# Changes to a helical minibinder against a bacterial DUF559 protein

The starting design was an 83-residue helical minibinder that sat with its first two helices against a bacterial DUF559 domain-containing protein.

Target sequence: MANEDEISRQTREMLIENARRMRKTPTAAEALLWELLRAKQLMGFKFRRQHIIRTFIVDFYCPACKLVVEIDGPIHKRQMDYDREREANLCAMGYQILRFSNQAVINDIGDVISKISSALFKIWVAKIS

Starting design: SSELVELALAAFDAFNERFKAAMEDADARNEEDEGEDGRREYVRYFKKALRRMHEFHKALRRLLEDSGADPESVDEAFDLLFR

Binder helix 1 followed the target helix running from Gly110 to Val125, with the binder's Asn16 hydrogen bonding to the target's Ser114 and Ser117. Binder helix 2 stretched from the target's Glu35 and Leu36, across its Met43 loop, to its Trp124 and Ile128.

All structures and effects described here came from computational prediction, and real binding may differ. Each mutant was made from the incumbent, the leading design at that point, and compared with it.

## Val43 to Tyr

Val43, on binder helix 2, had no consistent contact with the target. The tyrosine mutant was a poorer predicted binder and was dropped. Its ring reached the target's Leu32, but may have been too bulky for this edge of the interface.

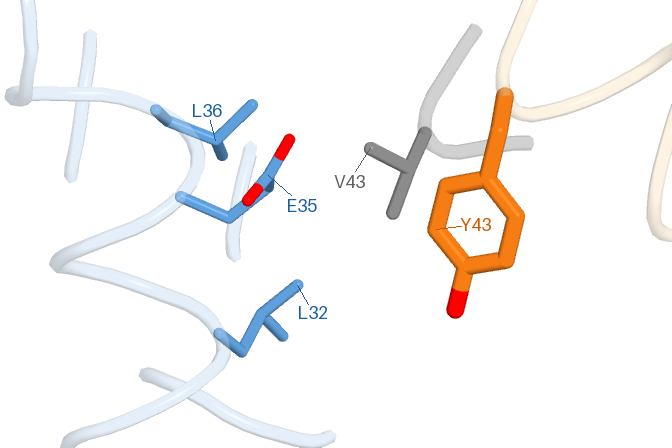
Binder Val43 to Tyr near target Leu32, Glu35 and Leu36, with the old side chain gray, the new one orange and target residues blue. Throughout, dashed lines are the polar contacts of just the one model drawn; the text follows the consensus of the predictions, so the two can differ.

## Lys20 to Tyr

Lys20, on binder helix 1, only grazed the target's Asp111 and Ser114. Predicted affinity decreased sharply with tyrosine, and the starting design remained the incumbent. The mutant could not be placed reliably on the target. Removing a positive charge beside an aspartate was a possible cause.

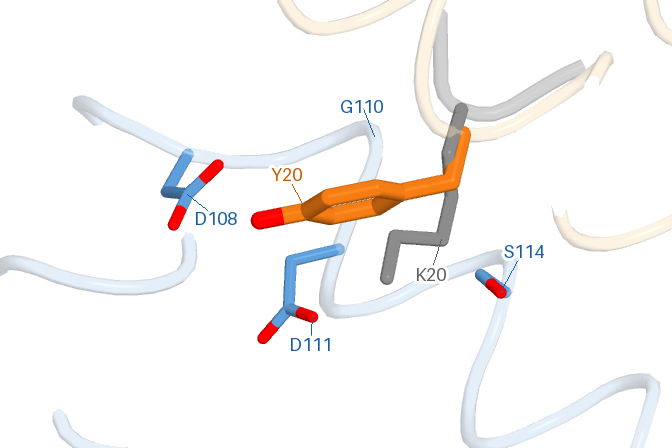
Binder Lys20 to Tyr, with target Asp108, Gly110, Asp111 and Ser114.

## Met53 to Ile

Met53, in the middle of binder helix 2, lay against the target's Met43 and Ser117. Isoleucine was predicted to destabilize the complex severely and was not kept. No dependable binding arrangement emerged. Isoleucine branches next to the backbone, so it probably could not follow the path of the slender methionine.

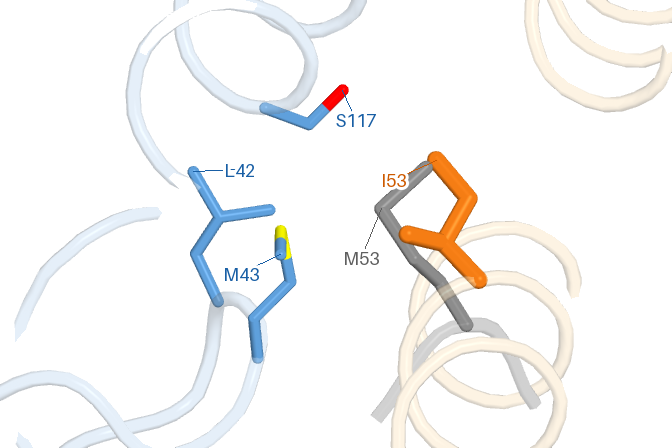
Binder Met53 to Ile, with target Leu42, Met43 and Ser117.

## Asp27 to Gln

Asp27, on binder helix 1, brushed the target's Asn107. The glutamine mutant was expected to be a stronger binder and became the incumbent. Gln27 formed a hydrogen bond with the backbone of the target's Ile106, and its extra length likely helped it reach this end of the site. Elsewhere, the binder's His57 gained a hydrogen bond to the backbone of the target's Met43, and packing shifted, with the binder's Met23 gaining contact and its Leu9 and Phe46 losing some.

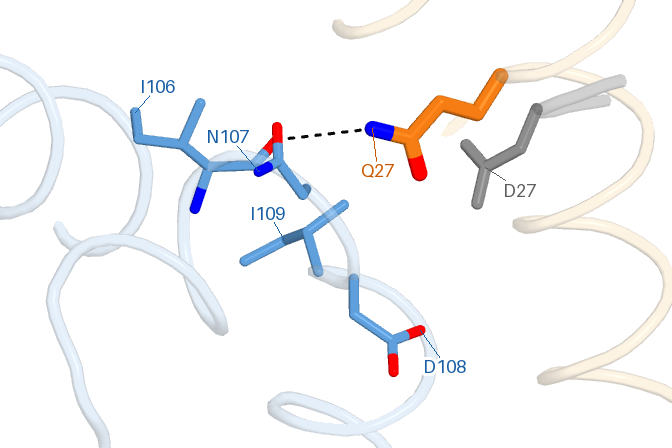
Binder Asp27 to Gln, with target Ile106, Asn107, Asp108 and Ile109.

## Met23 to Leu

Met23, on binder helix 1, rested against the target's Ile109 and Gly110. With leucine, predicted affinity decreased, so methionine stayed. Leu23 retained only the Gly110 contact, while the binder's Tyr42 and Phe46 picked up packing nearby. The shorter, branched side chain apparently covered this patch less well.

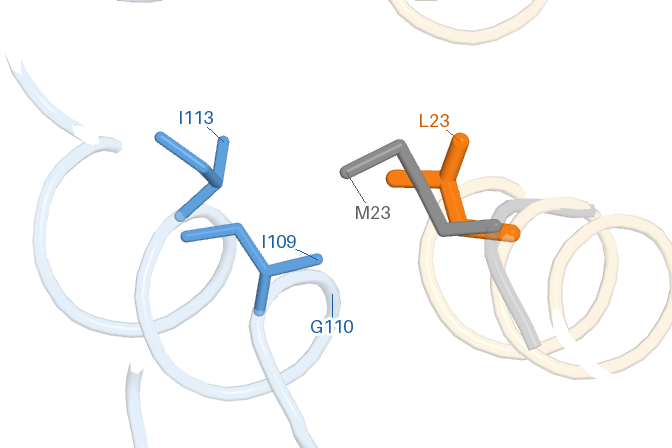
Binder Met23 to Leu, with target Ile109, Gly110 and Ile113.

## Lys20 to Gln

In the incumbent, the binder's Lys20 now lay against the target's Asp111 and Ser114 and formed a salt bridge with the aspartate. Glutamine made a far poorer predicted binder and was discarded. Gln20 only skimmed those residues. Although long and polar, it lacked the charge that seemed to secure helix 1 here.

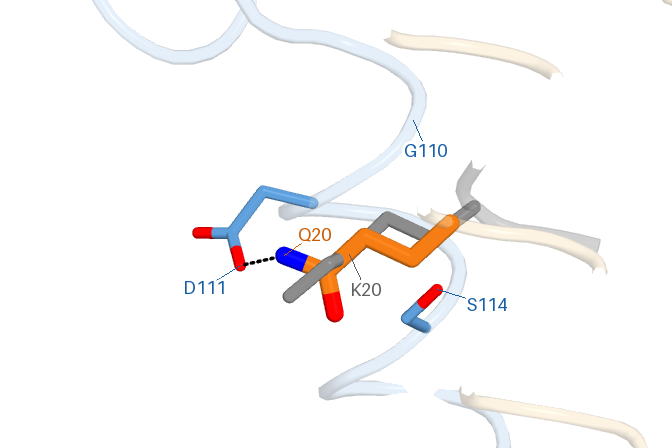
Binder Lys20 to Gln, with target Gly110, Asp111 and Ser114.

## Met53 to Phe

The binder's Met53 still touched the target's Met43 and Ser117. The phenylalanine mutant was expected to be a much weaker binder, and the incumbent stood. Its position on the target was uncertain. Together with the isoleucine result, this suggested a narrow space where flexibility mattered more than hydrophobicity alone.

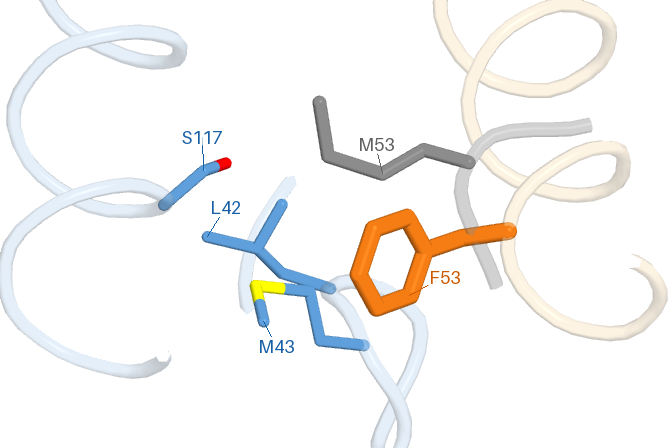
Binder Met53 to Phe, with target Leu42, Met43 and Ser117.

## Lys20 to Leu

Leucine replaced the binder lysine that touched the target's Ser114 and paired with its Asp111. The change was predicted to destabilize the complex greatly and was set aside. No trustworthy bound structure was obtained. Aromatic, polar and aliphatic replacements had now fared alike, pointing to the positive charge they all removed.

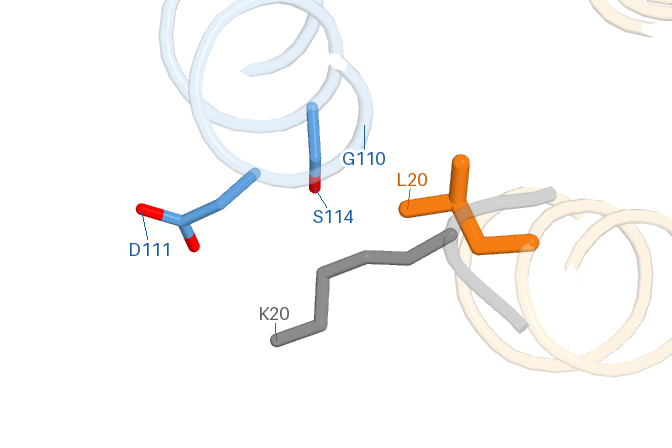
Binder Lys20 to Leu, with target Gly110, Asp111 and Ser114.

## Phe78 to Val

Phe78, on binder helix 3, made no lasting contact with the target. Predicted affinity increased with valine, and this mutant became the incumbent. Val78 also stayed clear of the target, though the binder's Phe12 gained contact with the target's Ser118 and the binder's Met23 lost the target's Ile109. The contacts did not explain the gain, which may have come from the binder's internal packing.

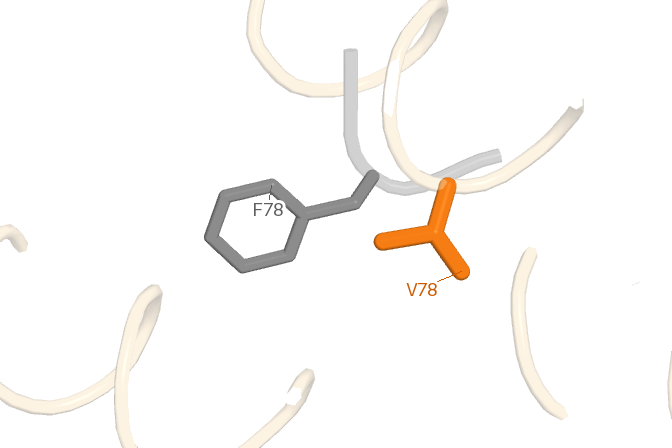
Binder Phe78 to Val, with the old binder overlaid on the new pose and no target residue near enough to draw.

## Ala8 to Val

Ala8, on binder helix 1, lightly touched the target's Phe121. Valine left predicted affinity essentially unchanged and was not adopted. Val8 sat more fully against that ring, but the binder's Val5 lost the target's Val125, so one hydrophobic contact may simply have replaced another.

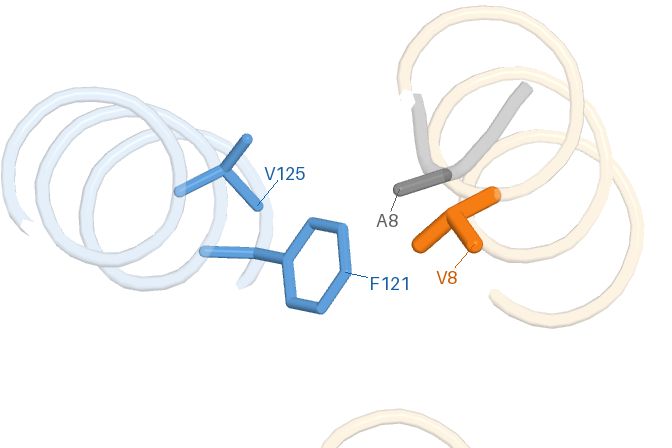
Binder Ala8 to Val, with target Phe121 and Val125.

## Gln27 to Arg

The binder's Gln27 was hydrogen bonded to the backbone of the target's Ile106. The arginine mutant was a poorer predicted binder, and glutamine was retained. Arg27 bonded to the backbone of the target's Asn107 instead, and the binder's Met23 lost the target's Ile113. Despite contacts gained elsewhere, arginine was perhaps too long for this spot.

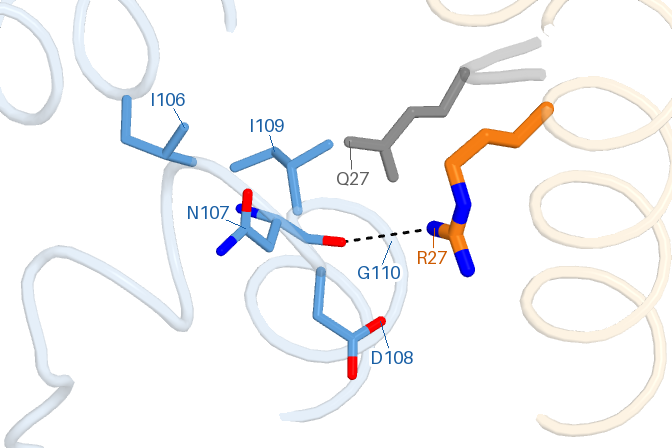
Binder Gln27 to Arg, with target residues Ile106 through Gly110.

## Phe19 to Tyr, His54 to Leu and Glu65 to Phe

Phe19, on binder helix 1, covered the target's Ile113 and Ser114. On binder helix 2, His54 lay against the target's Met43 and Gly44, hydrogen bonding to the glycine backbone, and Glu65 grazed the target's Trp124. Together the changes caused a large decrease in predicted affinity, and none was kept.

Tyr19 preserved the old contacts, Leu54 touched only the target's Met43, and Phe65 found no steady partner. Leucine's side chain cannot hydrogen bond to the loop, a plausible cost, but the changes were not separated.

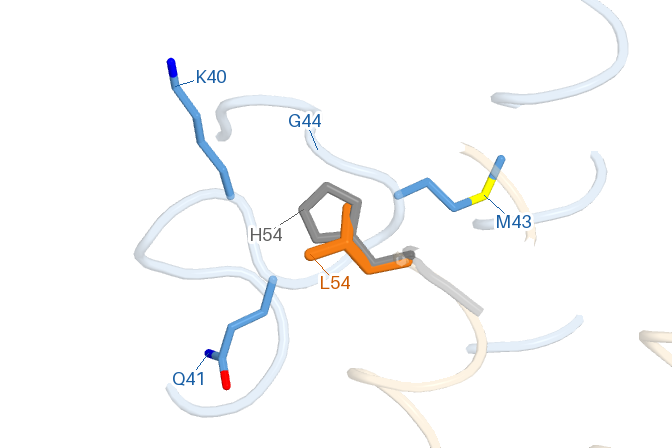
Binder His54 to Leu, with target Lys40, Gln41, Met43 and Gly44.

## Phe12 to Leu

Phe12, on binder helix 1, was nestled among the target's Met43, Ser117, Ser118 and Phe121. Leucine was predicted to destabilize the complex and was not carried forward. Leu12 reached only Ser118 and Phe121, and the binder's Asn16 lost its bond to the target's Ser114 backbone. The larger ring was probably needed to span the gap between the target's loop and helix.

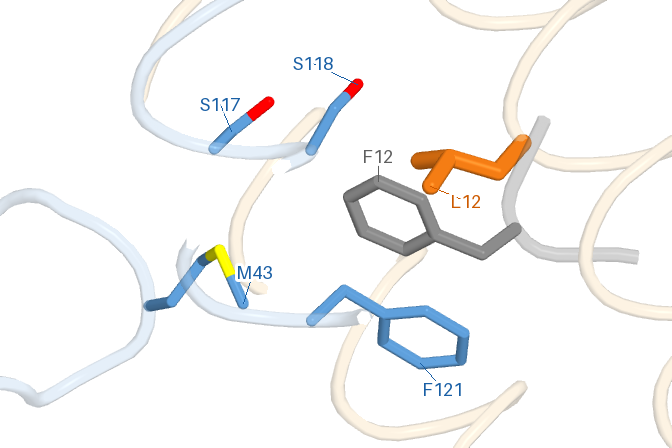
Binder Phe12 to Leu, with target Met43, Ser117, Ser118 and Phe121.

## Lys47 to Glu, Leu50 to Ile and Glu65 to Leu

Along binder helix 2, Lys47 skimmed the target's Gln41, Leu50 met its Leu36 and Gln41, and Glu65 brushed its Trp124. This mutant was expected to be a far weaker binder, leaving the incumbent in place.

Glu47 had no stable contact, Ile50 traded the target's Leu36 for Leu42, and Leu65 reached the target's Ile128. Lys47 had paired with the target's Glu35 in the starting design, so reversing its charge may have hurt, though this was not tested alone.

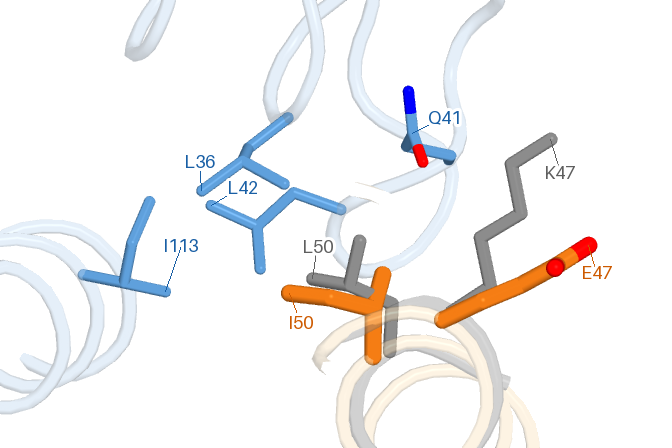
Binder Leu50 to Ile and Lys47 to Glu, with target Leu36, Gln41, Leu42 and Ile113.

## Gln27 to Glu, Val43 to Thr and Glu65 to Gln

The binder's Gln27 bonded to the target's Ile106 backbone, its Val43 now touched the target's Glu35, and its Glu65 just reached the target's Trp124. The mutant was about as good a predicted binder as the incumbent, which was retained.

Thr43 and Gln65, close in size to their predecessors, made the same contacts. Glu27 lost the backbone bond, while the binder's Asn16 gained a bond to the target's Ser117 and its Met23 reached the target's Leu36. These gains may have compensated, or length may have mattered more than the bond at position 27.

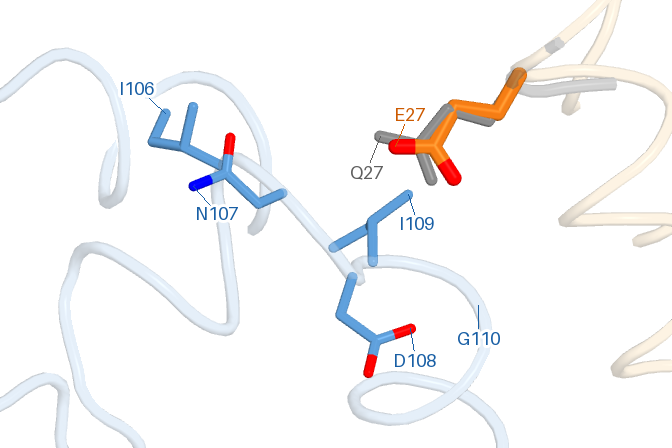
Binder Gln27 to Glu, with target residues Ile106 through Gly110.

## Arg61 to Tyr

Arg61, on binder helix 2, lay against the target's Trp124. Predicted affinity decreased steeply with tyrosine, so arginine stayed. Tyr61 still touched the tryptophan, but the binder's His57 lost its backbone hydrogen bond, and its Phe19 and Met23 lost some packing. Arginine can form a cation–π interaction with tryptophan, which tyrosine could not have supplied.

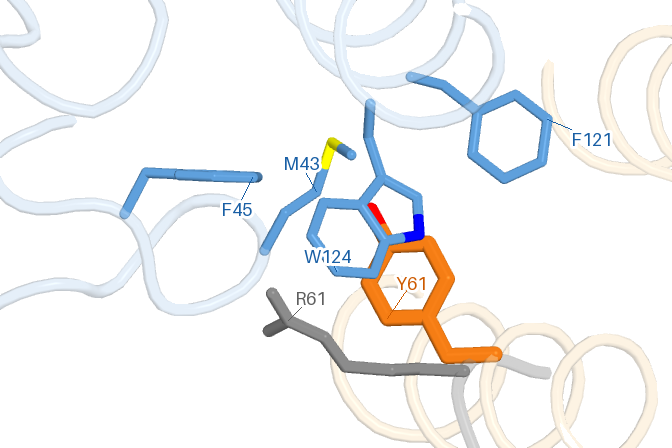
Binder Arg61 to Tyr, with target Met43, Phe45, Phe121 and Trp124.

## Asn16 to Glu

Asn16, on binder helix 1, sat against the target's Ser114 and hydrogen bonded to its backbone. Glutamate gave a much poorer predicted binder and was rejected. Glu16 still bonded to the serine, though no longer to its backbone, and the binder's Lys20 lost its salt bridge with the target's Asp111. A carboxylate cannot donate a hydrogen bond as an amide does, and its extra reach and charge may have unsettled the neighboring lysine.

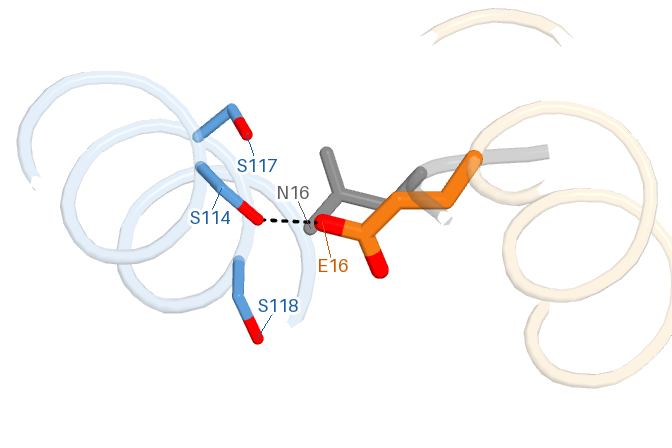
Binder Asn16 to Glu, with target Ser114, Ser117 and Ser118.

## Leu9 to Ser, Glu24 to Arg and His57 to Phe

On binder helix 1, Leu9 touched the target's Phe121 and Lys122, and Glu24 sat near the like-charged target Asp108. His57, on binder helix 2, contacted the target's Met43, Phe45 and Phe121 and bonded to the Met43 backbone. The combination was predicted to stabilize the complex and became the incumbent.

Arg24 formed a salt bridge with the target's Asp108. Phe57 gave up the hydrogen bond but kept the packing and extended it to the target's Trp124, while Ser9 only grazed the target's Phe121. Turning repulsion into attraction and filling an aromatic cluster could both have helped, but no single change could be credited.

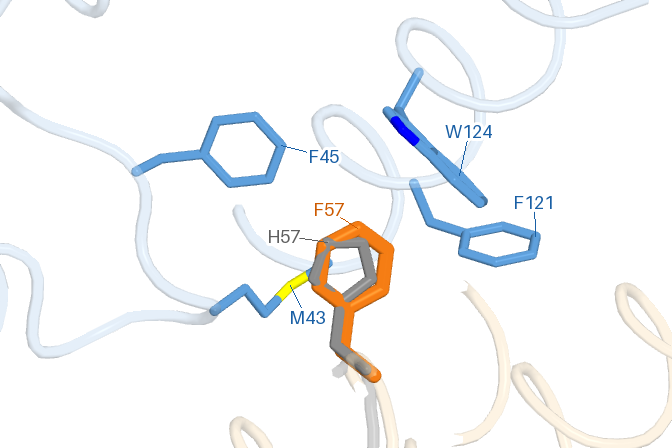
Binder His57 to Phe, with target Met43, Phe45, Phe121 and Trp124.

## Phe19 to Met, Leu50 to Ile and Met53 to Gln

The binder's Phe19 lay over the target's Ile113 and Ser114, its Leu50 against the target's Leu36, and its Met53 against the target's Met43. Predicted affinity hardly moved, and the incumbent was kept.

Met19 held the same contacts, Ile50 added the target's Leu42 and Ile113, and Gln53 exchanged its packing for a hydrogen bond to the target's Ser117. Like methionine, glutamine is slender and flexible near the backbone, which may explain why it was tolerated in this combination.

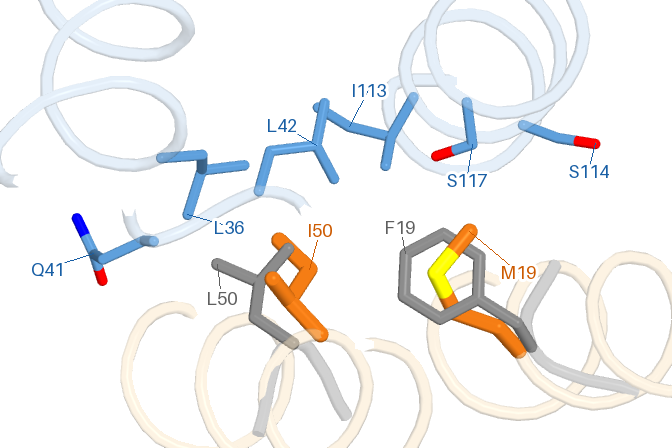
Binder Leu50 to Ile and Phe19 to Met, with target Leu36, Gln41, Leu42, Ile113, Ser114 and Ser117.

## The resulting design

The best design carried Asp27 to Gln, Phe78 to Val, Leu9 to Ser, Glu24 to Arg and His57 to Phe. It was expected to be a far stronger binder than the starting design, and its interface was modelled with confidence.

Final design: SSELVELASAAFDAFNERFKAAMRDAQARNEEDEGEDGRREYVRYFKKALRRMHEFFKALRRLLEDSGADPESVDEAVDLLFR

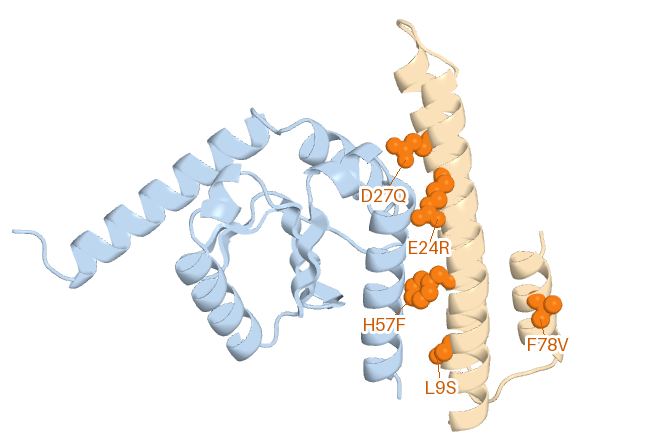
The final complex, with the target pale blue, the binder pale orange and the side chains that differ from the start as orange spheres.

## What the target wants from a binder

The predictions favored large hydrophobic side chains against the target's Met43, Phe45, Phe121 and Trp124. The binder's Phe12 and Phe57 filled this region, with Leu60 and Leu64 alongside and Arg61 against the tryptophan. Binder position 53 appeared to need a slender, flexible side chain, and methionine was preferred to leucine at 23. Binder positions 19, 46 and 50 supplied further hydrophobic cover over the target's Ile113, Ile109 and Leu36.

Along the target's polar stretch, the predictions favored Lys20 on the binder opposite Asp111 and, on less direct evidence, Arg24 opposite Asp108. They also favored the binder amides Asn16 and Gln27, which bonded to the target's backbone at Ser114 and Ile106. Away from the interface, valine was preferred to phenylalanine at binder position 78.

The binder changes to avoid, by these predictions, were removing the charge at 20, making 16 acidic, shrinking the ring at 12, lengthening 27 to arginine, and putting isoleucine or phenylalanine at 53 or tyrosine at 43 or 61. A new contact alone did not ensure a better predicted binder.